# Fitting a nanobody to a DUF6966 protein

The surface this nanobody covered had two main parts: a helical face carrying histidine, tyrosine and several glutamates, and a stretch made mostly of loops, where glycines and asparagines mixed with a few hydrophobic side chains. It belonged to a DUF6966 domain-containing protein from Gammaproteobacteria.

Target sequence: MELNEAIQSFNKLLSKHGVKGMKLSDVRTASSARTVLSKFGGMGSINDIYICTANGHNIKPEQEAAANAELHELLECIYQHCKDRSK

Starting nanobody: ELQLVESGGGLVQAGGSLTVSCAASGDTVFIRGMGWSRQAPGKERELVAEIFSFDRIKYADTVKGRFTISRDNAKNTLYLQMNSLKPEDTAMYYCAALVYTNGDYHLHWGQGTQVTVSG

Structure prediction before any mutation:
């Protein structure tokens, strides 16, 4: 999956489930890749998002496993591509 | 490269309180959830508490109302506050992190910290 396709899929997934305050812009330069990487700060950062009803998201409990598997795959893709493009 | 280091275990009297800590370092960007498990001698390891993000928290029935899981995100540290301790809470307490890398989930464990409740 291309980096900007993964970013768009990430934004769409979060919007679909009502996860607010977290949106990524397309990456076109090493500088924009570093900006995205800076959001991966460990606990409390973009990498720590979990989509579930307990966190106030628009999702049913039986859908949580699939949604979070998609989220976690997208996060790994975005992180690795941005790491590769940040010089 | 992910390291989990537990601390804060010790000997405490029944009815007492204790906080154990788990410091995460290294590849923390791959952590997707964390929790505490415990293992008493001759018993299987059992889940005590888990936390996903801020508000997705679950407790074992045996500790509800007595134990509180929490996080300090700035320190990448997970806590378990244990109140009203009983001798049956005696166990090795393990920190665990659910990690997503290489397209799959992996469970990563710390080395454990001993909690002993006497009386």
């Amino acid at each position: 999956m291309e980096l900007n396709e993964a970013i768009q899929s990430f934004n769409k997934l979060l919007s679909k489930h009502g996860v607010k305050g977290m949106k990524l812009s397309d990456v076109r330069t090493a500088s924009s890749a570093r900006t995205v990487l800076s959001k991966f700060g460990g606990m409390g950062s973009i990498n720590d998002i979990y989509i579930c009803t307990a966190n106030g998201h628009n999702i049913k409990p039986e859908q949580e496993a699939a949604a979070n598997a998609e989220l976690h795959e997208l996060l790994e893709c975005i992180y690795q591509h941005c790491k590769d493009r940040s010089k | 490269e992910l390291q989990l280091v537990e601390s804060g275990g010790g000997l405490v009297q029944a009815g007492g309180s204790l906080t154990v800590s788990c410091a995460a370092s290294g590849d923390t960007v791959f952590i997707r959830g964390m929790g505490w498990s415990r293992q008493a001698p001759g018993k299987e390891r059992e889940l005590v508490a888990e936390i996903f993000s801020f508000d997705r928290i679950k407790y074992a029935d045996t500790v509800k109302g007595r134990f509180t899981i929490s996080r300090d995100n700035a320190k990448n540290t997970l806590y378990l506050q244990m109140n009203s301790l009983k001798p049956e809470d005696t166990a090795m307490y393990y920190c665990a992190a659910l990690v997503y890398t290489n397209g799959d989930y992996h469970l990563h464990w710390g080395q454990g910290t001993q909690v002993t409740v006497s009386g």

Every structure and every verdict on binding here came from computation, not measurement. Residues are numbered sequentially along each chain, not by an antibody scheme, and CDR1, CDR2 and CDR3 are the nanobody's binding loops. Each candidate was made from, and compared with, the best design so far, called the template.

1. The first candidate combined R to F at position 32 in CDR1 with N to K at position 102 in CDR3. It was far less likely to bind, by the model. In the template, R32 hydrogen-bonded to the backbone of target N47 and rested against target H72, while the backbone of N102 bonded to target E76. The candidate could not be placed on the target reliably, so neither substitution could be singled out, and both were dropped.

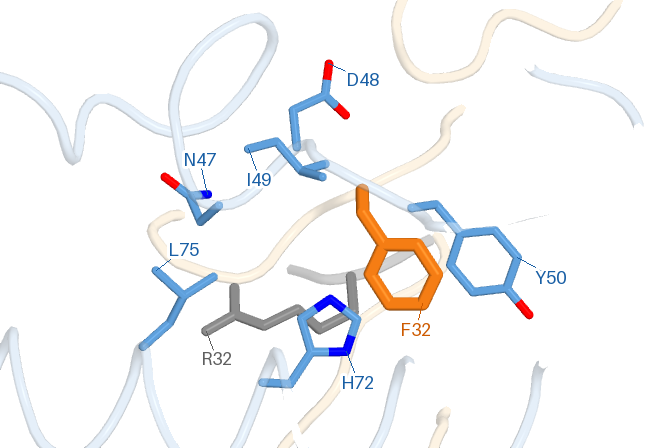
R to F at position 32, with the old side chain in gray, the new one in orange and target residues including N47, H72 and L75 in blue. Each close-up shows one of several predicted models, with close polar atoms joined by dashes; some don't hold up in repeat predictions, and the text doesn't count them.

2. With S to G at position 53 in CDR2, the modelled interface improved. Serine and glycine both only grazed target D48, Y50 and N55, but the neighbouring binder residue F52 gained a backbone hydrogen bond to N55. Removing the side chain may have given the loop the room or flexibility to settle there. This candidate became the template.

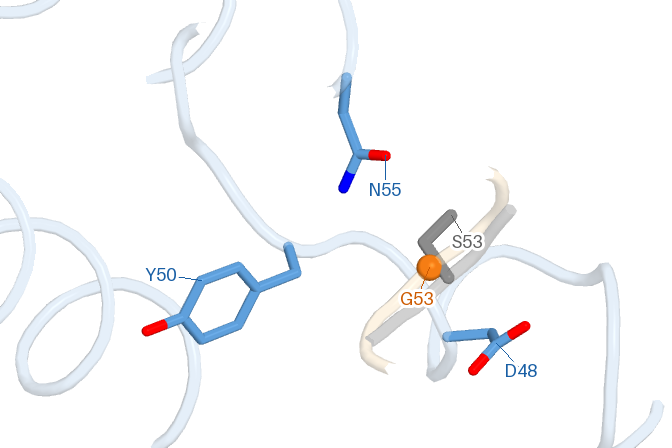
S to G at position 53, beside target D48, Y50 and N55.

3. R to T at position 32 made binding less likely, by the model. Threonine still touched target H72 but lost the hydrogen bond to the backbone of target N47, probably for lack of reach. Target E76 also traded a contact with binder Y100 for one with F30. Arginine stayed.

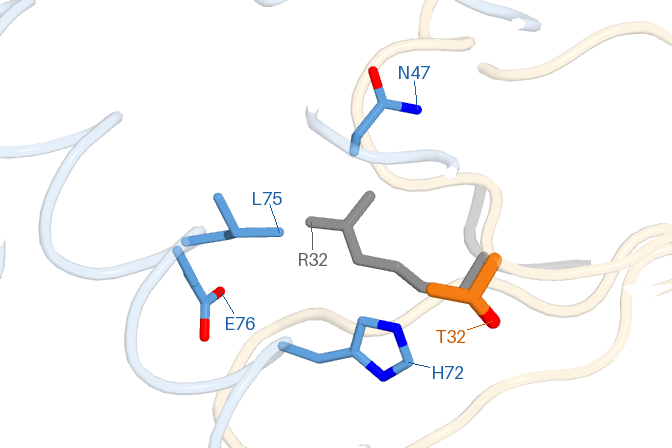
R to T at position 32, with target N47, H72, L75 and E76.

4. R to G at position 56 in CDR2 left the modelled interface about level. Arginine's packing against target Y50, C52 and A54 vanished, while the backbone hydrogen bond to target N55, which needed no binder side chain, survived. That packing seemed dispensable in this template, which was retained.

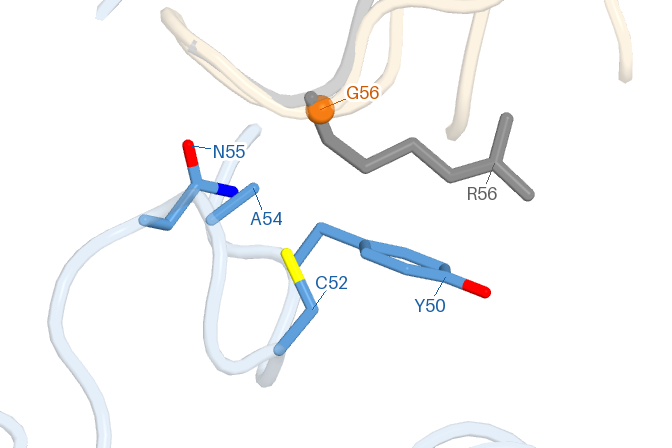
R to G at position 56, near target Y50, C52, A54 and N55.

5. The candidate with F to K at position 52 in CDR2 was more likely to bind, by the model. Lysine kept both the contact with target Y50 and the backbone bond to N55, its hydrocarbon stem presumably standing in for the ring. Over in CDR1, T28 and V29 gained hydrogen bonds to the backbone of target G41, and V29 also packed against it, while framework N73 lost touch with target G44. How the substitution produced these distant shifts was unclear. K52 was carried forward.

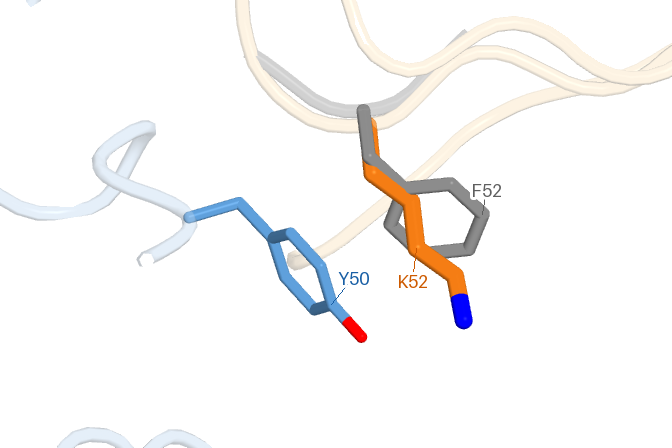
F to K at position 52, next to target Y50.

6. After Y to F at position 100 in CDR3, the modelled interface was essentially unchanged. Either ring lay against H72, E73 and E76 on the target helix, suggesting that the tyrosine hydroxyl added little. The template kept Y100.

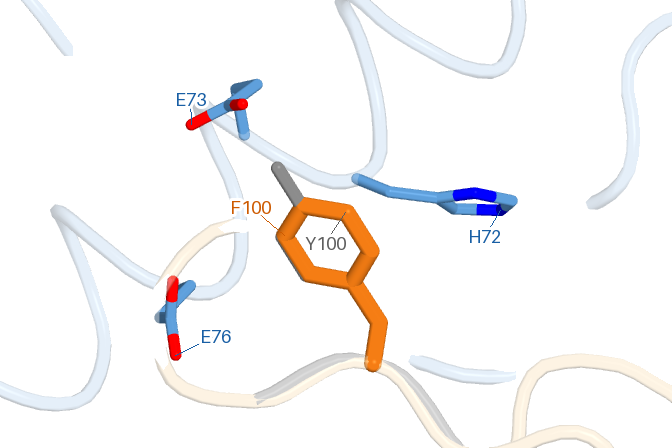
Y to F at position 100, with target H72, E73 and E76.

7. D to V at position 55 in CDR2 came with T to Y at position 101 in CDR3, and the modelled interface deteriorated. Valine kept the backbone bond to target N55 and added packing there, while tyrosine only brushed target E76 and Q80. Binder T28 and V29 lost their hold on target G41, although R32 gained packing with target N47 and N73 with target G44. These mixed changes did not reveal which substitution was responsible, and neither was kept.

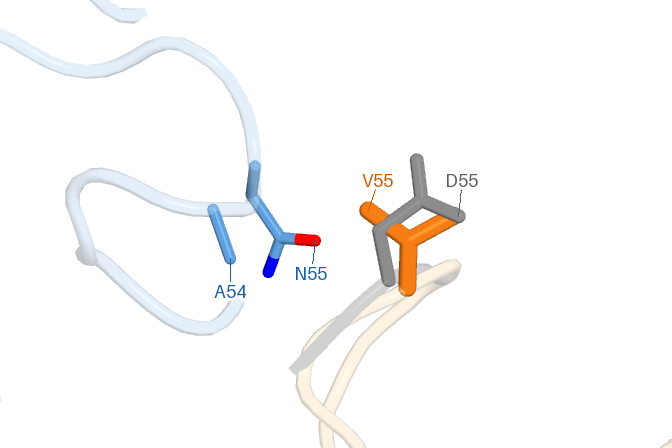
D to V at position 55, beside target A54 and N55.

8. Pairing V to F at position 29 in CDR1 with R to F at position 56 made binding far less likely, by the model. F29 still met target F40 and Y79 and kept the backbone bond to G41, but stopped packing against G41, and binder F30 came away from Y79. F56 preserved arginine's packing but could not form the salt bridge to target E64 present in this template. Crowding in CDR1, the lost charge or both could have been the cause. The pair was discarded.

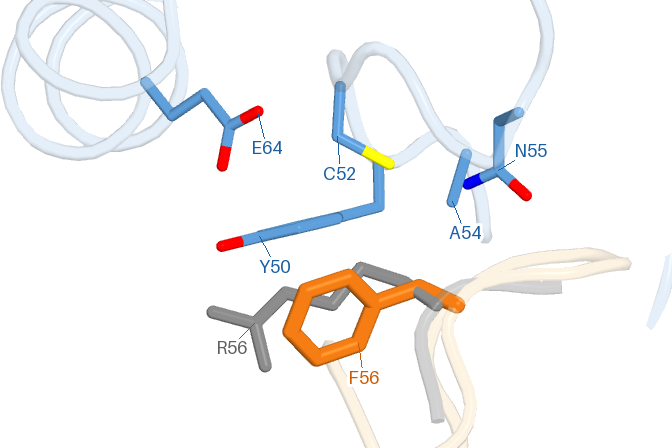
R to F at position 56, among target Y50, C52, A54, N55 and E64.

9. With G to H at position 53, the modelled interface deteriorated sharply. Glycine had sat lightly beside target D48, Y50 and N55, whereas histidine yielded no trustworthy arrangement of the complex. Since glycine had also beaten serine, the likely reason was a shortage of space or a loop shape that suited glycine. G53 remained.

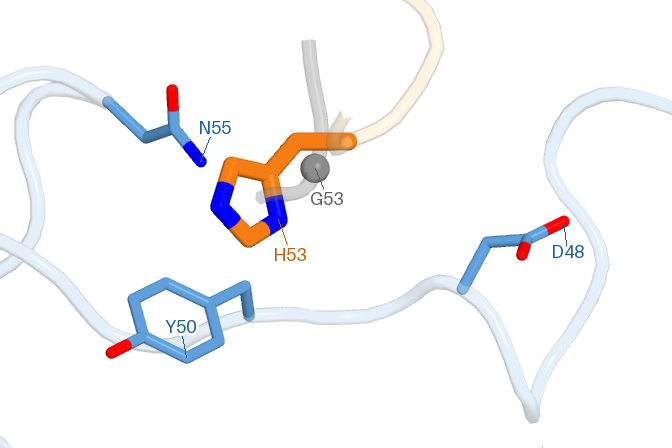
G to H at position 53, near target D48, Y50 and N55.

10. F to R at position 30 in CDR1 gave a candidate less likely to bind, by the model. Phenylalanine had leaned on target Y79, but arginine found no lasting partner. A new hydrogen bond from binder Y100 to target E73 apparently did not make up for the lost packing between aromatic residues, and F30 was retained.

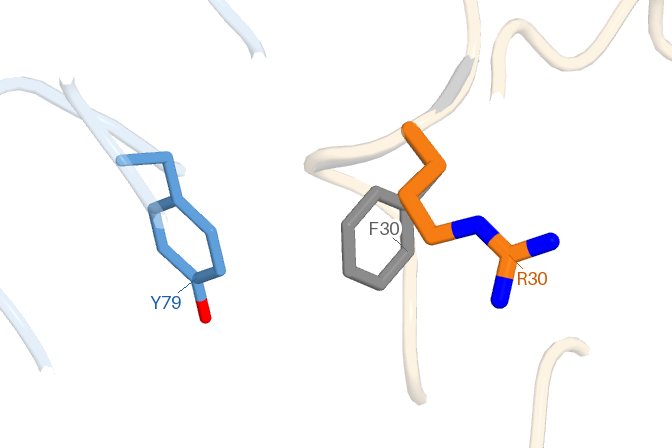
F to R at position 30, next to target Y79.

11. V to K at position 29 caused a large deterioration in the modelled interface. Lysine still reached target F40 and Y79, but positions 28 and 29 lost their contacts with target G41. Framework N73 and N76 gained packing with target G44 and M43, respectively. A long, charged side chain was plausibly a poor match for the space beside two aromatic rings, and the template stood.

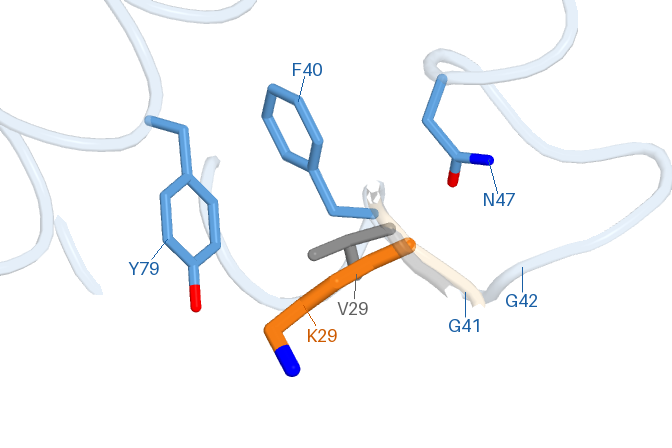
V to K at position 29, with target F40, G41, G42, N47 and Y79.

12. This candidate carried Y to F at position 100 and T to R at position 101, and was about as likely to bind as the template, by the model. F100 kept the ring's contacts along the helix, and R101 merely skimmed target E76, forming no salt bridge despite the opposite charges. Binder N73 gained contact with target G44, while T28 and V29 let go of target G41, hinting that those G41 contacts were not essential. Neither substitution was adopted.

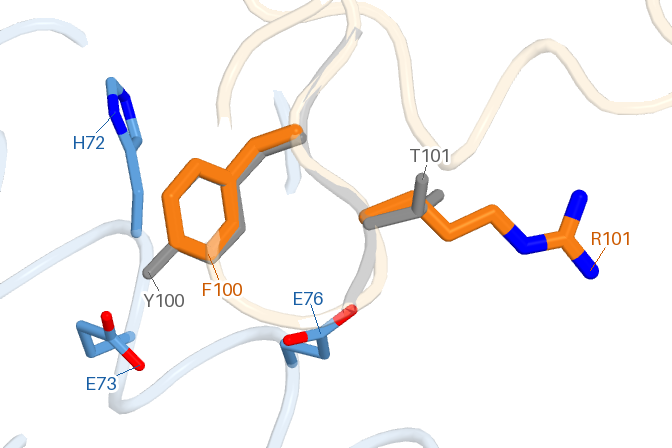
Y to F at position 100 and T to R at position 101, with target H72, E73 and E76.

13. V to A at position 29 improved the modelled interface. Alanine kept the contacts with target F40 and Y79. Positions 28 and 29 released target G41, but target N47 gained hydrogen bonds to the backbones of binder T28 and I31, along with packing from R32. A smaller side chain probably let CDR1 settle around N47, a reading consistent with the poor showing of the candidates carrying lysine or phenylalanine here. A29 entered the template.

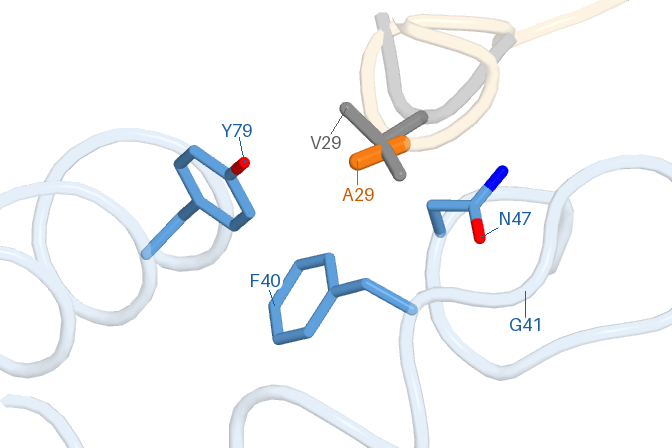
V to A at position 29, among target F40, G41, N47 and Y79.

14. R to T at position 32, tried on the new template, made binding far less likely, by the model. Arginine now lay against target N47, H72 and L75 as well as bonding to the N47 backbone, and threonine kept only the H72 contact. Framework N76 also lost a hydrogen bond to the backbone of target G41. The penalty exceeded that in candidate 3, perhaps because arginine now had more to lose. R32 stayed.

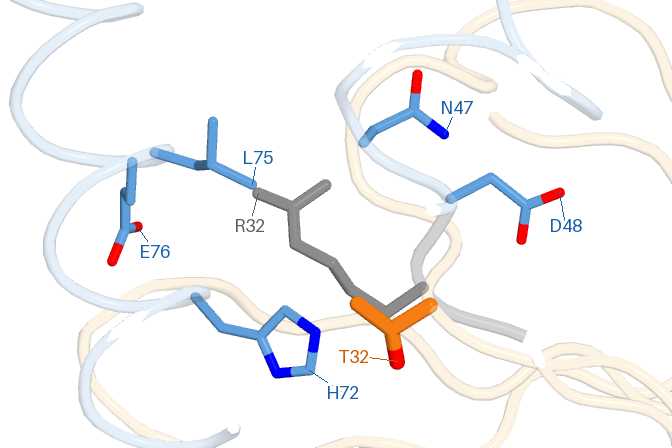
R to T at position 32, beside target N47, D48, H72, L75 and E76.

15. Y to F at position 100 was also repeated, and the modelled interface held steady. The ring again covered target H72, E73 and E76 with or without its hydroxyl. The template was left as it was.

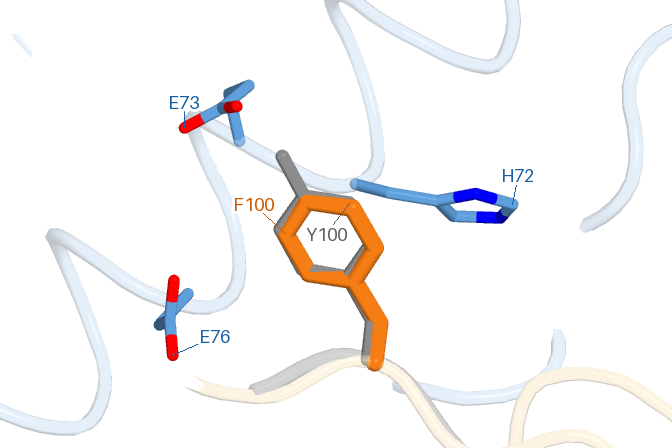
Y to F at position 100, alongside target H72, E73 and E76.

16. When R to G at position 56 was applied to this template, the modelled interface deteriorated. As in candidate 4, glycine kept the backbone bond to target N55 and gave up packing with Y50, C52 and A54. The contacts did not explain why the same loss now mattered, but a substitution tolerated in one template had proved costly in another. R56 was kept.

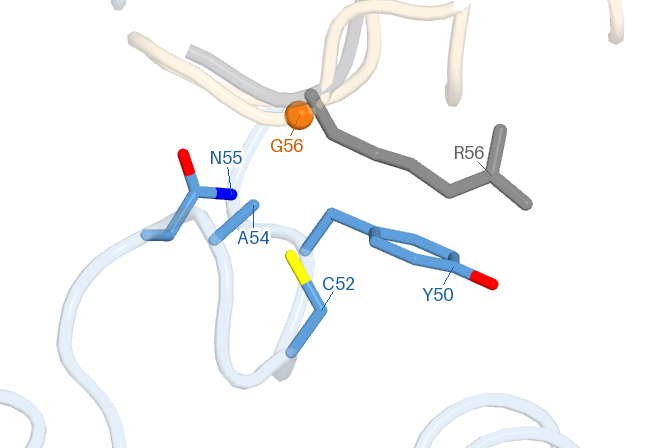
R to G at position 56, with target Y50, C52, A54 and N55.

17. T to L at position 28 in CDR1, together with D to A at position 55, made binding more likely, by the model. Leucine added packing against target G41 and kept the backbone bond to target N47, while alanine preserved the backbone bond to target N55. The gain could have come from the added nonpolar contact, from shedding a negative charge near a rather acidic surface, or from both, since neither substitution was tried alone. Both joined the template.

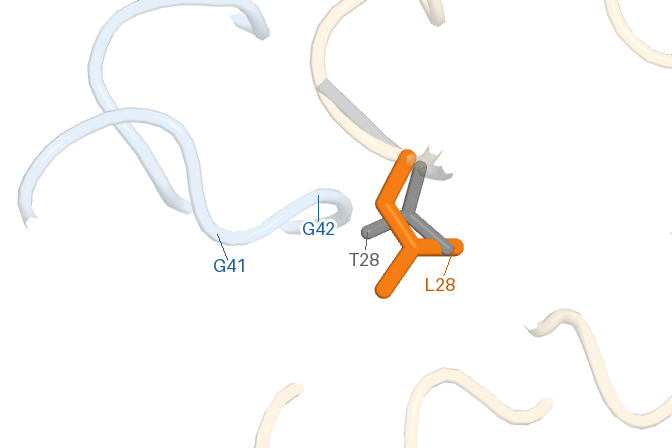
T to L at position 28, near target G41 and G42.

18. With Y to W at position 105 in CDR3, the modelled interface deteriorated. Tyrosine had both touched and hydrogen-bonded to target H72, whereas tryptophan only touched it. Binder R32 picked up a hydrogen bond to H72 but lost contact with target L75. The hydroxyl appeared useful here, although the larger ring might also have disturbed the fit. Y105 remained.

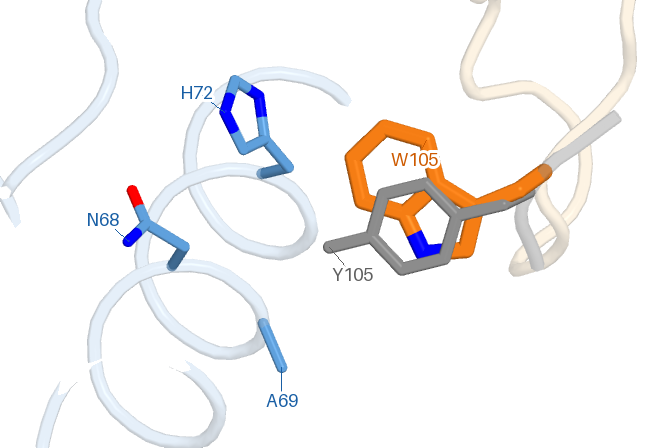
Y to W at position 105, beside target N68, A69 and H72.

19. G to N at position 103 in CDR3 left the candidate no more or less likely to bind, by the model. The hydrogen bond to target E76 came from the binder's backbone and persisted, while the new side chain added no contact. The template kept glycine.

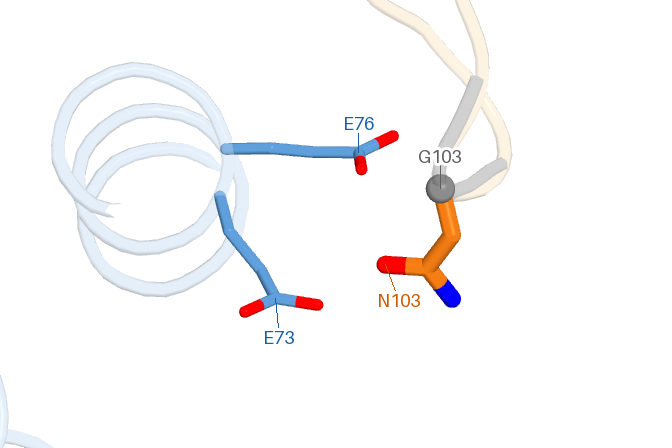
G to N at position 103, near target E73 and E76.

The best design overall was candidate 17, which had a confidently predicted interface and was far more likely to bind than the starting nanobody, by the model. It carried T to L at position 28, V to A at position 29, F to K at position 52, S to G at position 53 and D to A at position 55.

Final nanobody: ELQLVESGGGLVQAGGSLTVSCAASGDLAFIRGMGWSRQAPGKERELVAEIKGFARIKYADTVKGRFTISRDNAKNTLYLQMNSLKPEDTAMYYCAALVYTNGDYHLHWGQGTQVTVSG

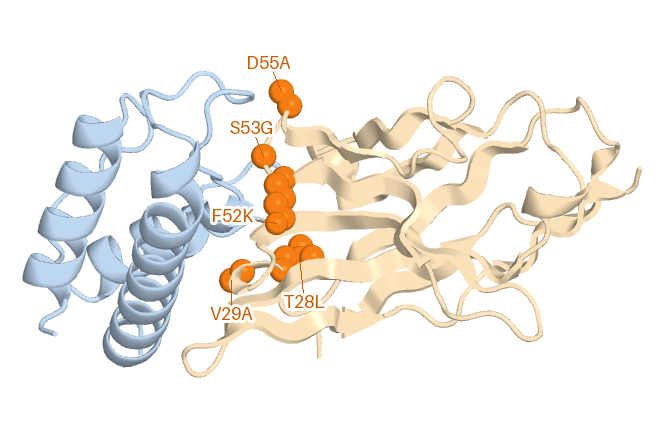
The whole final complex, with the target in pale blue, the binder in pale orange and the side chains that differ from the start as orange spheres.

Against this target, the predictions favored a CDR1 whose backbone bonded to target N47. That went with a small alanine at position 29 against target F40 and Y79, an aromatic ring at 30 against Y79, and a long arginine at 32 spanning target N47, H72 and L75. In CDR2 they favored lysine at 52 and arginine at 56 against target Y50, glycine at 53, and backbone hydrogen bonds to target N55. Leucine at 28 and alanine at 55 were supported only as a pair.

Along the target helix, tyrosine and phenylalanine served equally well at binder position 100, while position 105 did better with a tyrosine able to bond to target H72. The backbone at 102 and 103 held target E76. Binder M34, R71, N73 and N76 gathered around target M43, with R71 forming a salt bridge to target D48, but these positions were never varied. The predictions argued against a long or charged side chain at 29, arginine in place of the ring at 30, bulk at 53, tryptophan at 105, and shortening the arginines at 32 and 56.